# Mutational analysis of an antibody Fv against a *Treponema primitia* polymerase beta domain protein

The target is a DNA polymerase beta domain protein from *Treponema primitia*, possibly represented here by a single domain. The site spans an acidic loop, strands bearing aspartates and leucines, and adjoining helices.

Target sequence: MKINFDKDIQLIKETILNNIDAKSIYLFGSYAYGKPNEDSDIDIYTVLPDKYKNTTEIYAKIIRELSDKNIFFIDLLLVNENIFNSRKNDYILENTIYNKGKIIYES

Starting Fv: VH: EVQLVQSGAEVKKPGSSVKVSCKASGYGSTFKKPHWVRQAPGQSLEWIGYIYNEFGITDYNQKFKNRATLTVDNPTNTAYMELSSLRSEDTAFYYCVNQPNALYYWGQGTLVTVSS VL: DIQLTQSPSTLSASVGDRVTITCRASESSGLIVVNPETWFQQKPGKAPKLLMYAASYRASGVPSRFSGSGSGTEFTLTISSLQPDDFATYYCQQNHGFRLSFGQGTKVEVK

Predicted structure:
């Protein structure tokens, strides 16, 4: 699972960007600032333009495409830029992502 | 198969505290994002909060923010929910729910009864 | 904060009926649903059990008569031909930034 981490991150980034117009993509969790192990998920927070109102089908398509590429253990979040910006100073999760997360894509 | 086994039923007086445990066992059972959910008898499910184990980050339903405390003891692979200042309306089944990914694994539930 | 409203709250049906349960999310903050819609089944005296995840995927061991679909703030659970084992309460759920919201439940009863 962990052997090809850099390759897996590139595949995740490409798969997201092929399916949705992202403003930024953050890696967070143990792979960004912790000690990952064989059971660790890859934690991804994707910031989207506010025009997106419903991402359910796109989310499911991304997860399916990653599964076809043998990437099964991913925690994917898709969040509007307006919401991310309103939370990044006050909410523990978004604050941690903003201050400690690793930007893997920025438009 | 992942199994979540919770501590036994408890009877508490108003104003006291309760600490419910949830031990995970089986292959692939490490806690990542344990949630706690309660259900008063005959009522709907109510989310209490979660702990993101790797970060030590907790987040709570506003209703419980000053009364609930969620922790994980990694050596024993056990999640805990402590609820303080108990009231009669806190009588409910309390469930631990582990969410490693898009899947949800539920404990069997712990009945906490608050009565004088 | 997202509120989920299920309809109907109670549904009387016979074995063999097609049953549809609808869940509607009140999106007041502009928050995009982060994780897909989830359905749980609960029988009296038992913990809820994962039924459907990612809108349309069945959990392990769930019969093919269960299907789900979703569009925007509205998603459905369908049982194509109700069986005796399917009389239960069904809950929809959404995950938005690891905060969970549950519908109030739909009880499916005999007749």
């Amino acid at each position: 699972m962990k052997i090809n981490f850099d390759k897996d991150i590139q595949l995740i980034k490409e798969t997201i960007l092929n399916n949705i117009d992202a403003k930024s993509i953050y890696l967070f969790g143990s792979y960004a600032y912790g000690k990952p192990n064989e059971d660790s998920d890859i934690d991804i927070y994707t910031v989207l333009p506010d025009k997106y109102k419903n991402t359910t089908e796109i989310y499911a398509k991304i997860i399916r495409e990653l599964s076809d590429k043998n990437i099964f253990f991913i925690d994917l979040l898709l969040v509007n830029e307006n919401i991310f910006n309103s939370r990044k100073n006050d909410y523990i999760l978004e604050n941690t992502i903003y201050n400690k997360g690793k930007i893997i894509y920025e438009s | 198969e992942v199994q979540l086994v919770q501590s036994g039923a408890e009877v508490k007086k108003p104003g006291s505290s309760v600490k419910v445990s949830c031990k995970a066992s089986g292959y692939g059972s490490t806690f990542k994002k344990p949630h706690w959910v309660r259900q008063a008898p005959g009522q709907s499910l109510e989310w209490i909060g979660y702990i993101y184990n790797e970060f030590g980050i907790t987040d709570y339903n506003q209703k419980f923010k000053n009364r609930a405390t969620l922790t994980v003891d990694n050596p024993t692979n056990t999640a805990y929910m402590e609820l303080s200042s108990l009231r009669s309306e806190d009588t409910a089944f309390y469930y631990c729910v582990n969410q490693p990914n898009a899947l949800y694994y539920w404990g069997q539930g712990t009945l906490v009864t608050v009565s004088s | 904060d997202i509120q989920l409203t299920q309809s109907p709250s109670t549904l009387s049906a016979s074995v063999g009926d097609r049953v549809t349960i609808t869940c509607r999310a009140s999106e007041s903050s502009g928050l995009i649903v982060v994780n897909p819609e989830t359905w749980f089944q609960q029988k009296p005296g038992k913990a809820p059990k994962l039924l459907m995840y990612a809108a349309s995927y069945r959990a392990s061991g769930v019969p093919s008569r269960f299907s789900g679909s979703g569009s925007g703030t509205e998603f459905t659970l369908t049982i194509s031909s109700l069986q005796p084992d399917d009389f239960a309460t069904y809950y929809c759920q959404q995950n938005h930034g690891f905060r969970l919201s549950f519908g109030q439940g739909t009880k499916v009863e005999v007749k």

Binder residues carry the prefix H: (heavy) or L: (light), and target residues carry none. Numbering is sequential along each chain. All structures and outcomes here are computational predictions, not experimental measurements. Each step mutates the best design so far, and its mutations are carried forward only where stated.

## 1. L:Gly30Arg/L:Ala55Ser

Benchmarked against the starting design, L:Gly30Arg/L:Ala55Ser ranks about equally for predicted binding. The original residues only graze Asn80 and Thr56, respectively, and neither replacement makes a lasting contact, which suggests that both positions are peripheral.

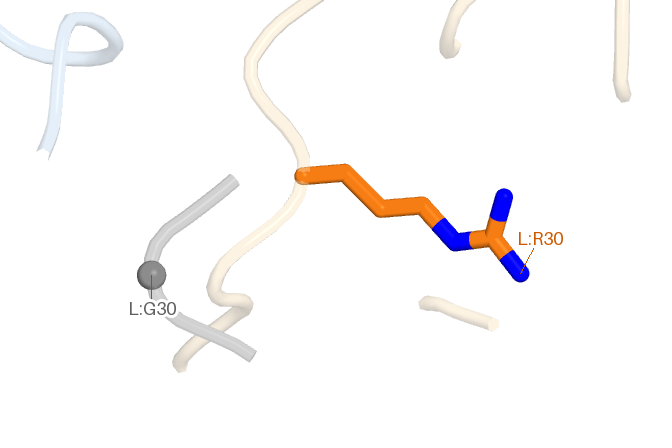
L:Gly30Arg, with the old binder overlaid on the new pose, shows the old side chain in gray and the new in orange, while target residues, elsewhere blue, are too distant to appear. These views use one predicted model apiece and draw its polar contacts as dashes; the description keeps to bonds found in a majority of the models.

## 2. H:Asn101Arg

Introduced into the binder, H:Asn101Arg improves predicted affinity and is retained. This CDR-H3 asparagine scarcely reaches Asp41 and Phe73, whereas arginine lies against both, contacts Ile74 and forms a salt bridge with Asp41. Its reach and complementary charge probably account for the gain.

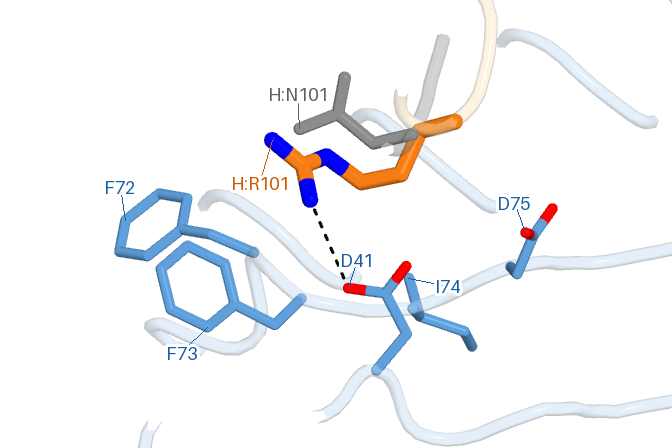
H:Asn101Arg is shown with Asp41, Phe73 and Ile74.

## 3. H:Tyr50Asp/H:Thr58His/L:Glu37Gln

In a word, the predicted effect of H:Tyr50Asp/H:Thr58His/L:Glu37Gln is neutral. The mutated positions give up only marginal contacts with Leu93, Ile92 and Thr56. As the pose shifts, H:Tyr52 loses its hydrogen bond to Asp43 while H:Lys32 pairs with Asp75, so losses and gains may cancel.

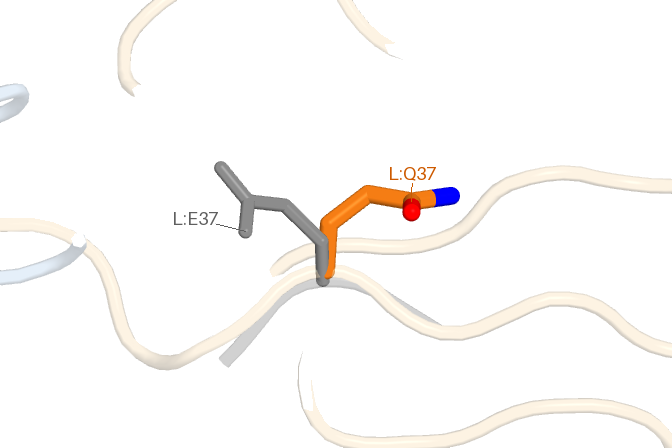
L:Glu37Gln is shown with the old binder overlaid on the new pose and no target residue in range.

## 4. H:Lys33Thr/H:Tyr52Phe/L:Leu31Ser

H:Lys33Thr/H:Tyr52Phe/L:Leu31Ser can be regarded as a downgrade to predicted binding. Threonine forfeits the lysine's salt bridge to Asp75. Phenylalanine rests against Phe28 and Leu93 but lacks the hydroxyl that bonds to Asp43, and serine abandons the leucine's contact with Ile83. The pose also moves, and any of these changes could contribute.

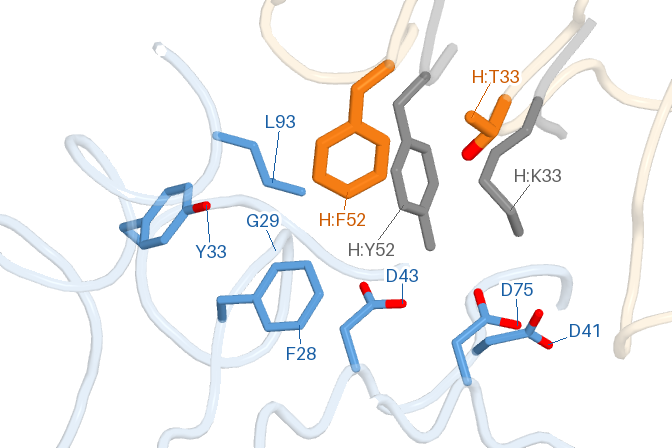
H:Tyr52Phe and H:Lys33Thr are shown with Phe28, Asp43, Asp75 and Leu93.

## 5. H:Arg101Leu/L:Leu31Ala

All told, the H:Arg101Leu/L:Leu31Ala variant is predicted to bind more weakly. In a shifted pose, H:Leu101 still meets Phe73 but loses Ile74 and the salt bridge to Asp41, while L:Ala31 only brushes Ile83. The cost may lie in lost polar bonding, reduced hydrophobic contact or both.

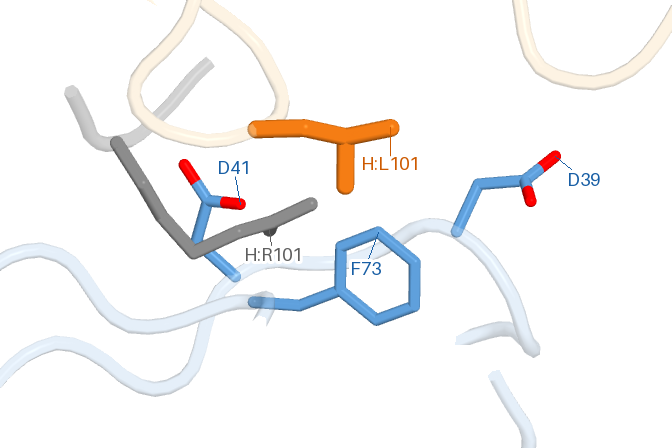
H:Arg101Leu is shown with Asp39, Asp41 and Phe73, the old binder overlaid on the new pose.

## 6. H:Glu54Val/L:Asn35Gln/L:His96Phe

Against the best design so far, H:Glu54Val/L:Asn35Gln/L:His96Phe ranks lower for predicted binding. L:Gln35 preserves the contact with Tyr59, but the hydrogen bonds from H:Glu54 to Ser40 and from L:His96 to Arg87 disappear, and the pose changes. Neither nonpolar replacement finds a stable partner, which plausibly explains the decline.

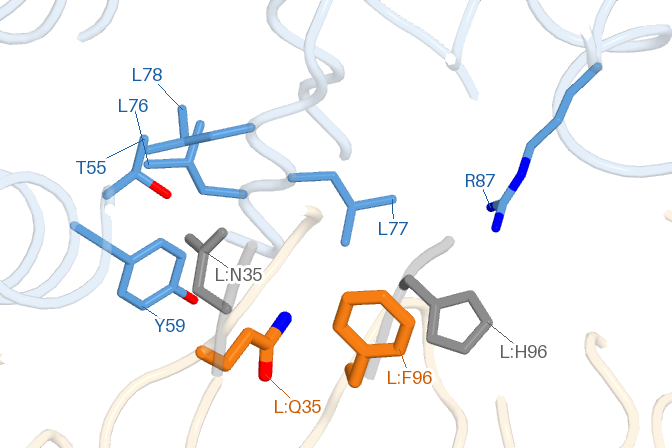
L:Asn35Gln and L:His96Phe are shown with Tyr59, Leu77 and Arg87.

## 7. H:Arg101Ser/L:Ser56Phe

Introduced together, H:Arg101Ser/L:Ser56Phe greatly improve predicted affinity, and both are retained. In an altered pose, H:Ser101 trades the arginine's salt bridge for hydrogen bonds to the backbone of Phe72 and Ile74, while its own backbone bonds to Asp41. In CDR-L2, L:Phe56 covers Thr56, Glu57 and Ala60, where serine had no persistent contact. Both the close polar fit and the aromatic packing may help, but their shares cannot be separated.

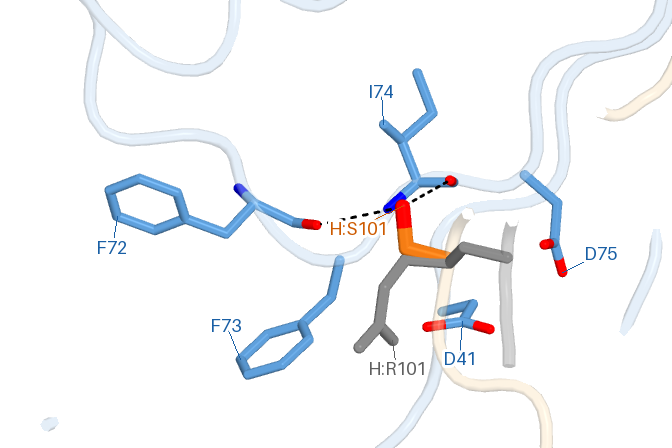
H:Arg101Ser is shown with Asp41, Phe72, Phe73 and Ile74.

## 8. H:Gly28Leu/H:Pro100Lys/L:Ile32Thr

The computed effect of H:Gly28Leu/H:Pro100Lys/L:Ile32Thr is best summarized as neutral. From previously marginal positions, H:Leu28 leans on Asp39 and H:Lys100 hydrogen-bonds to that residue's backbone. L:Thr32, however, surrenders the isoleucine's packing against Val79 and Ile83, perhaps offsetting those gains.

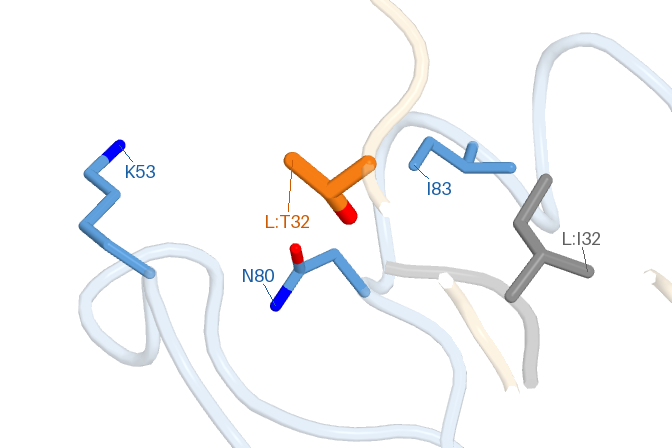
L:Ile32Thr is shown with Lys53, Asn80 and Ile83, the old binder overlaid on the new pose.

## 9. H:Pro100Arg/L:Leu31Gly/L:Tyr57Phe

H:Pro100Arg/L:Leu31Gly/L:Tyr57Phe amounts to a neutral change in modelled binding. Unlike proline, H:Arg100 forms a salt bridge with Asp41 and engages Phe73 and the Asp39 backbone. L:Gly31 keeps a backbone bond to Asn80 but loses Ile83. L:Phe57 stays against Ala60 and Arg64 without the tyrosine's hydrogen bond. These changes may balance.

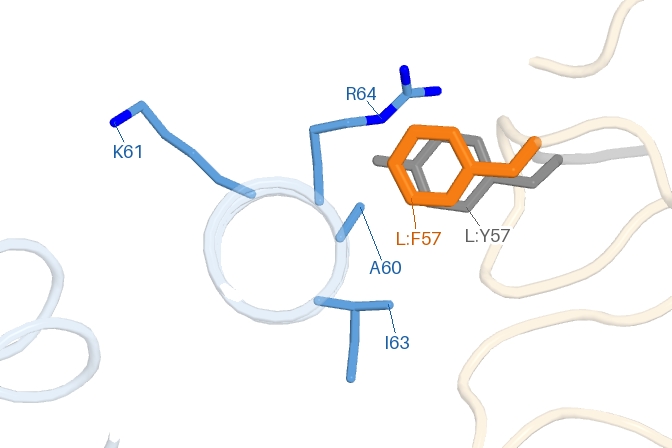
L:Tyr57Phe is shown with Ala60, Ile63 and Arg64.

## 10. H:Gly28Arg/H:Phe55Ile/L:Val34Ser

Overall, the H:Gly28Arg/H:Phe55Ile/L:Val34Ser variant is predicted to bind more strongly and becomes the best design so far. Where glycine offered little, H:Arg28 forms a salt bridge with Asp39 and bonds to the backbone of Glu38 and Asp39; nearby H:Thr30 also engages Asp39. H:Ile55 keeps only Gly29 and Tyr33 from the phenylalanine's broader footprint, and L:Ser34 retains Leu77 but loses a backbone bond to Tyr59. The gains at the acidic loop seem to outweigh these losses.

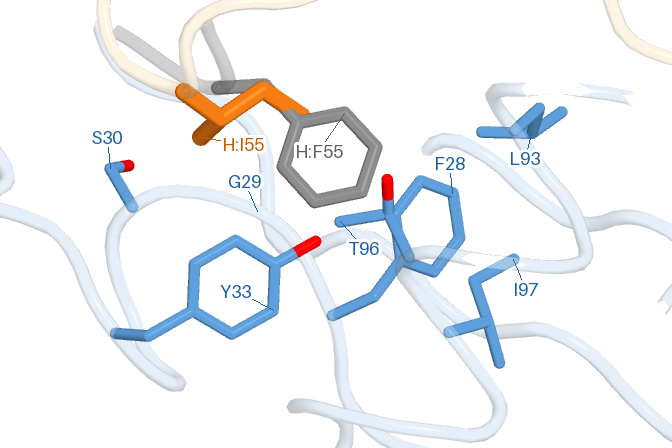
H:Phe55Ile is shown with Phe28, Gly29, Tyr33 and Leu93.

## 11. H:Tyr52Arg/L:Leu31Phe/L:Phe56Leu

Compared with the best design so far, H:Tyr52Arg/L:Leu31Phe/L:Phe56Leu ranks far lower for predicted binding. H:Arg52 gains a salt bridge to Asp43 but loses the tyrosine's packing against Gly29 and Asp43. L:Phe31 meets Lys53 instead of Ile83, and L:Leu56 only skims Ala60 on the helix that phenylalanine covered. Charge pairing apparently cannot compensate for the lost fit.

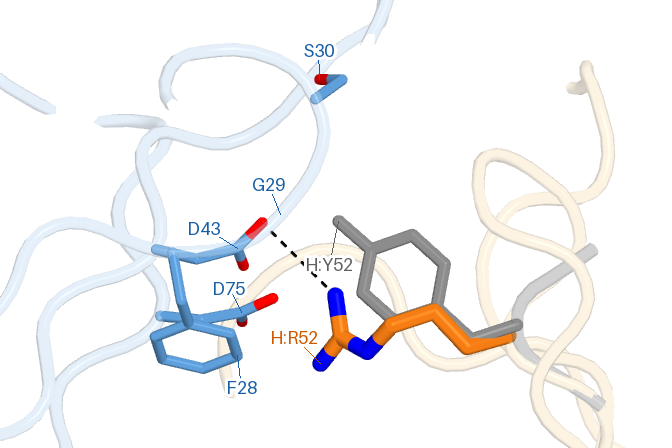
H:Tyr52Arg is shown with Gly29, Ser30 and Asp43.

## 12. H:Arg28Lys/H:Glu54Phe/L:Tyr57Thr

Placed in the binder, H:Arg28Lys/H:Glu54Phe/L:Tyr57Thr severely compromises predicted affinity. H:Lys28 still touches Asp39 but, despite its charge, reproduces neither the salt bridge nor the backbone bonds. H:Phe54 loses the glutamate's contact with Ser30, and L:Thr57 seems too short to reach Ala60 and Arg64. No single loss can be assigned the blame.

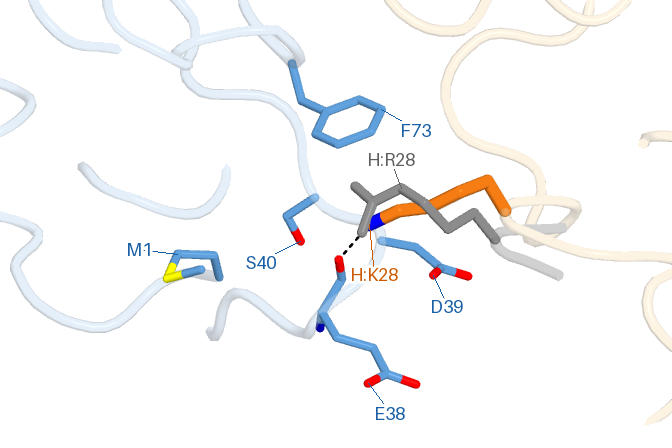
H:Arg28Lys is shown with Glu38, Asp39 and Phe73.

## 13. H:Tyr27Trp/H:Lys32Arg/H:Gln99Tyr

For H:Tyr27Trp/H:Lys32Arg/H:Gln99Tyr, the prediction is, in a word, neutral. Both new aromatic residues stay at the fringe of the interface. H:Arg32 exchanges salt bridges with Asp41 and Asp43 for hydrogen bonds to Asn37 and Ser40, while H:Lys33 takes up Asp43, possibly cushioning the change.

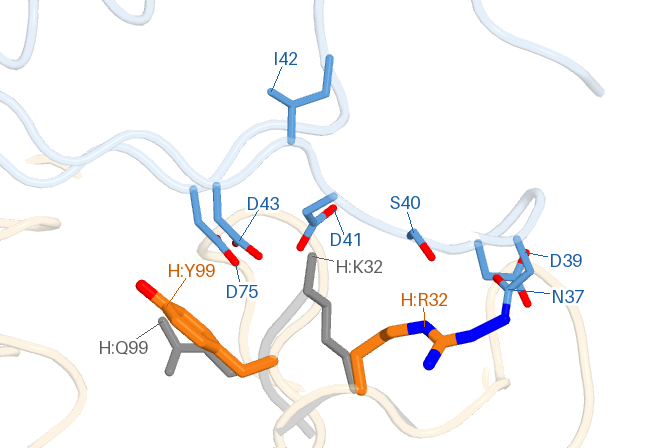
H:Lys32Arg and H:Gln99Tyr are shown with Asn37, Ser40, Asp41, Asp43 and Asp75.

## 14. H:Ser29Arg/H:Thr58Ile

H:Ser29Arg/H:Thr58Ile can be considered neutral for predicted binding. H:Arg29 loses the serine's slight contact with Asp39, and H:Ile58, like threonine, hardly reaches Ile92. H:Arg28 also loses its salt bridge to Asp39; the contacts do not clearly explain why this is tolerated.

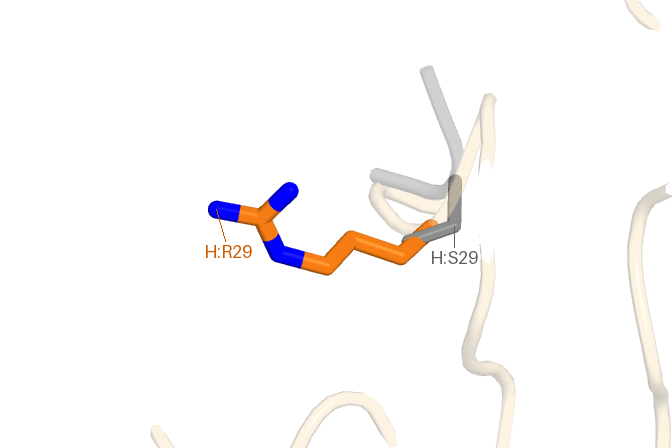
H:Ser29Arg is shown with no target residue near enough to draw.

## 15. H:Ser101Ala/L:Phe56Lys/L:Tyr57Gly

Taken as a whole, the H:Ser101Ala/L:Phe56Lys/L:Tyr57Gly variant is expected to bind more weakly. H:Ala101 keeps its backbone bond to Asp41 but has no hydroxyl for Asp41, Phe72 or Ile74. L:Lys56 replaces aromatic packing with a salt bridge to Glu57, and L:Gly57 releases Ala60 and Arg64. Either patch could underlie the decline.

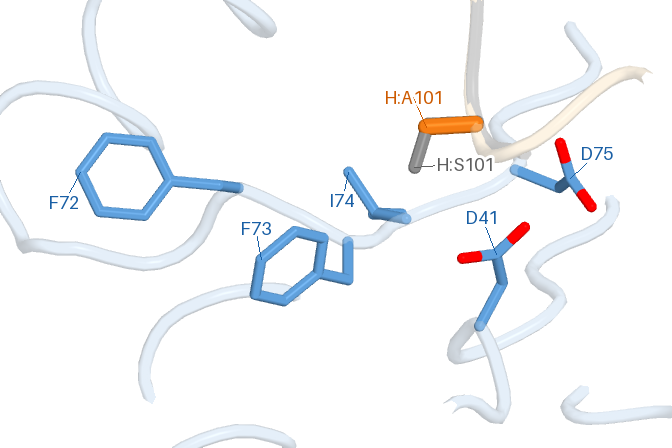
H:Ser101Ala is shown with Asp41, Phe72, Phe73 and Ile74.

## 16. H:Gln99Ala/H:Ser101Met/L:Tyr57Arg

Benchmarked against the best design so far, H:Gln99Ala/H:Ser101Met/L:Tyr57Arg ranks far lower for computed binding. H:Ala99 removes only faint contacts. H:Met101 substitutes packing against Phe72 and Phe73 for the serine's side-chain hydrogen bonds, and L:Arg57 loses Ala60 and merely grazes Ile63 and the like-charged Arg64. These latter mutations are the likelier causes.

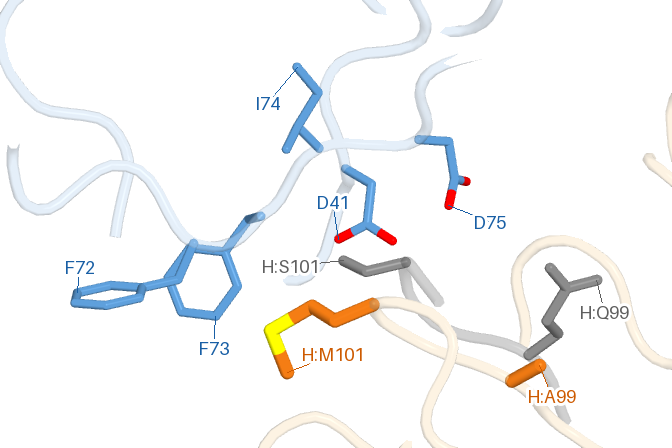
H:Ser101Met and H:Gln99Ala are shown with Asp41, Phe72, Phe73 and Asp75.

## 17. H:Ser101Gln/L:Tyr57His/L:Gly97Asn

Introduced into the binder, H:Ser101Gln/L:Tyr57His/L:Gly97Asn sharply reduces predicted affinity. H:Gln101 still bonds to Asp41 but not to the backbone of Phe72 and Ile74, and the smaller ring of L:His57 scarcely meets Ala60. A new hydrogen bond from L:Asn97 to Glu94 apparently fails to compensate. Since H:Ser101 and L:Tyr57 again change together, their contributions remain entangled.

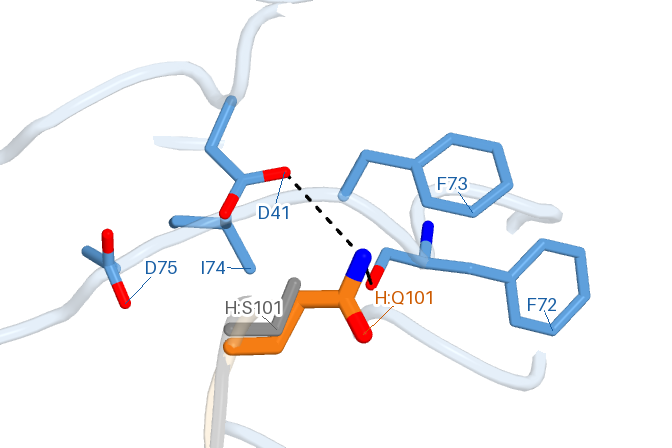
H:Ser101Gln is shown with Asp41, Phe72, Phe73 and Ile74.

## 18. H:Gln99Arg/H:Pro100Arg/H:Ala102Asn

In a word, H:Gln99Arg/H:Pro100Arg/H:Ala102Asn makes predicted binding better, and the mutations are retained. These CDR-H3 positions previously made only glancing contact. Now H:Arg99 forms a salt bridge with Asp75, H:Arg100 pairs with Asp39 and Asp41, and H:Asn102 hydrogen-bonds to Tyr59, although H:Arg28 and H:Ser101 shed some hydrogen bonds. Charge complementarity is a plausible explanation, but H:Arg100 also appears in the neutral step 9 and may not suffice alone.

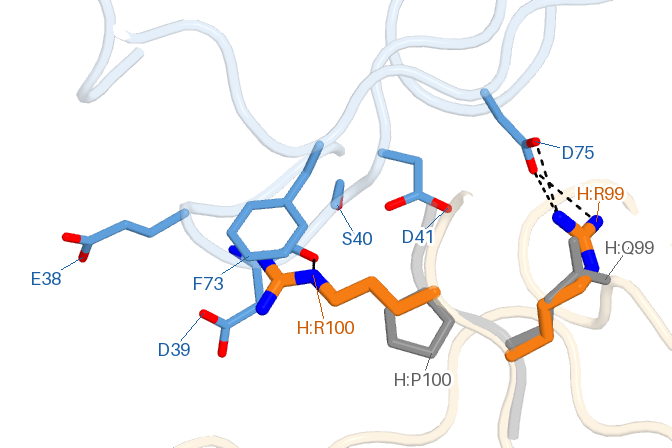
H:Pro100Arg and H:Gln99Arg are shown with Asp39, Asp41, Phe73 and Asp75.

## The resulting design and the target's preferences

The design from step 18 is the best overall and ranks far above the start for predicted binding. It carries H:Gly28Arg/H:Phe55Ile/H:Gln99Arg/H:Pro100Arg/H:Asn101Ser/H:Ala102Asn and L:Val34Ser/L:Ser56Phe.

Final Fv: VH: EVQLVQSGAEVKKPGSSVKVSCKASGYRSTFKKPHWVRQAPGQSLEWIGYIYNEIGITDYNQKFKNRATLTVDNPTNTAYMELSSLRSEDTAFYYCVNRRSNLYYWGQGTLVTVSS VL: DIQLTQSPSTLSASVGDRVTITCRASESSGLIVSNPETWFQQKPGKAPKLLMYAAFYRASGVPSRFSGSGSGTEFTLTISSLQPDDFATYYCQQNHGFRLSFGQGTKVEVK

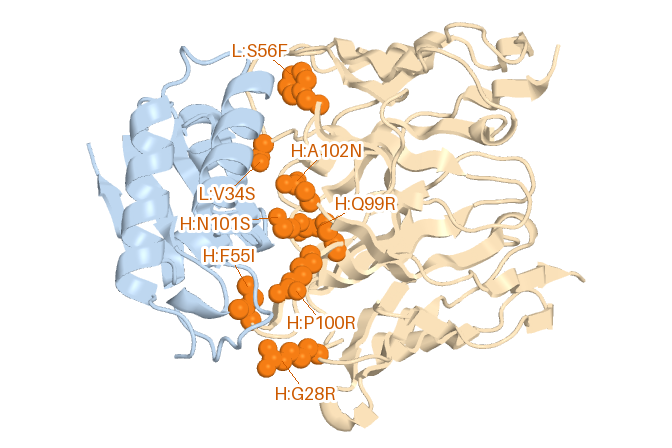
The final complex shows the target in pale blue, the binder in pale orange and side chains that differ from the start as orange spheres.

The predictions favor basic heavy-chain residues that reach the target's aspartates: H:Arg28, H:Lys33, H:Arg99 and H:Arg100 face the patch formed by Asp39, Asp41, Asp43 and Asp75. They also favor a small hydroxyl side chain, H:Ser101, beside the Ile74 backbone, the ring and hydroxyl of H:Tyr52 at Gly29 and Asp43, and polar H:Asn102 at Tyr59. In the light chain, they favor aromatic L:Phe56 and L:Tyr57 along the helix from Thr56 to Arg64, with phenylalanine apparently tolerated in place of the tyrosine. Hydrophobic L:Leu31 covers Ile83, and L:Phe98, never varied, rests on Leu77 and Leu93.

Because most mutations come in groups, these assignments are inferences. Within that limit, the predictions disfavor removing the six-membered rings from CDR-L2, replacing H:Ser101 with alanine, methionine or glutamine, and trading established packing for a salt bridge. Positive charge that finds no partner brings no evident predicted benefit.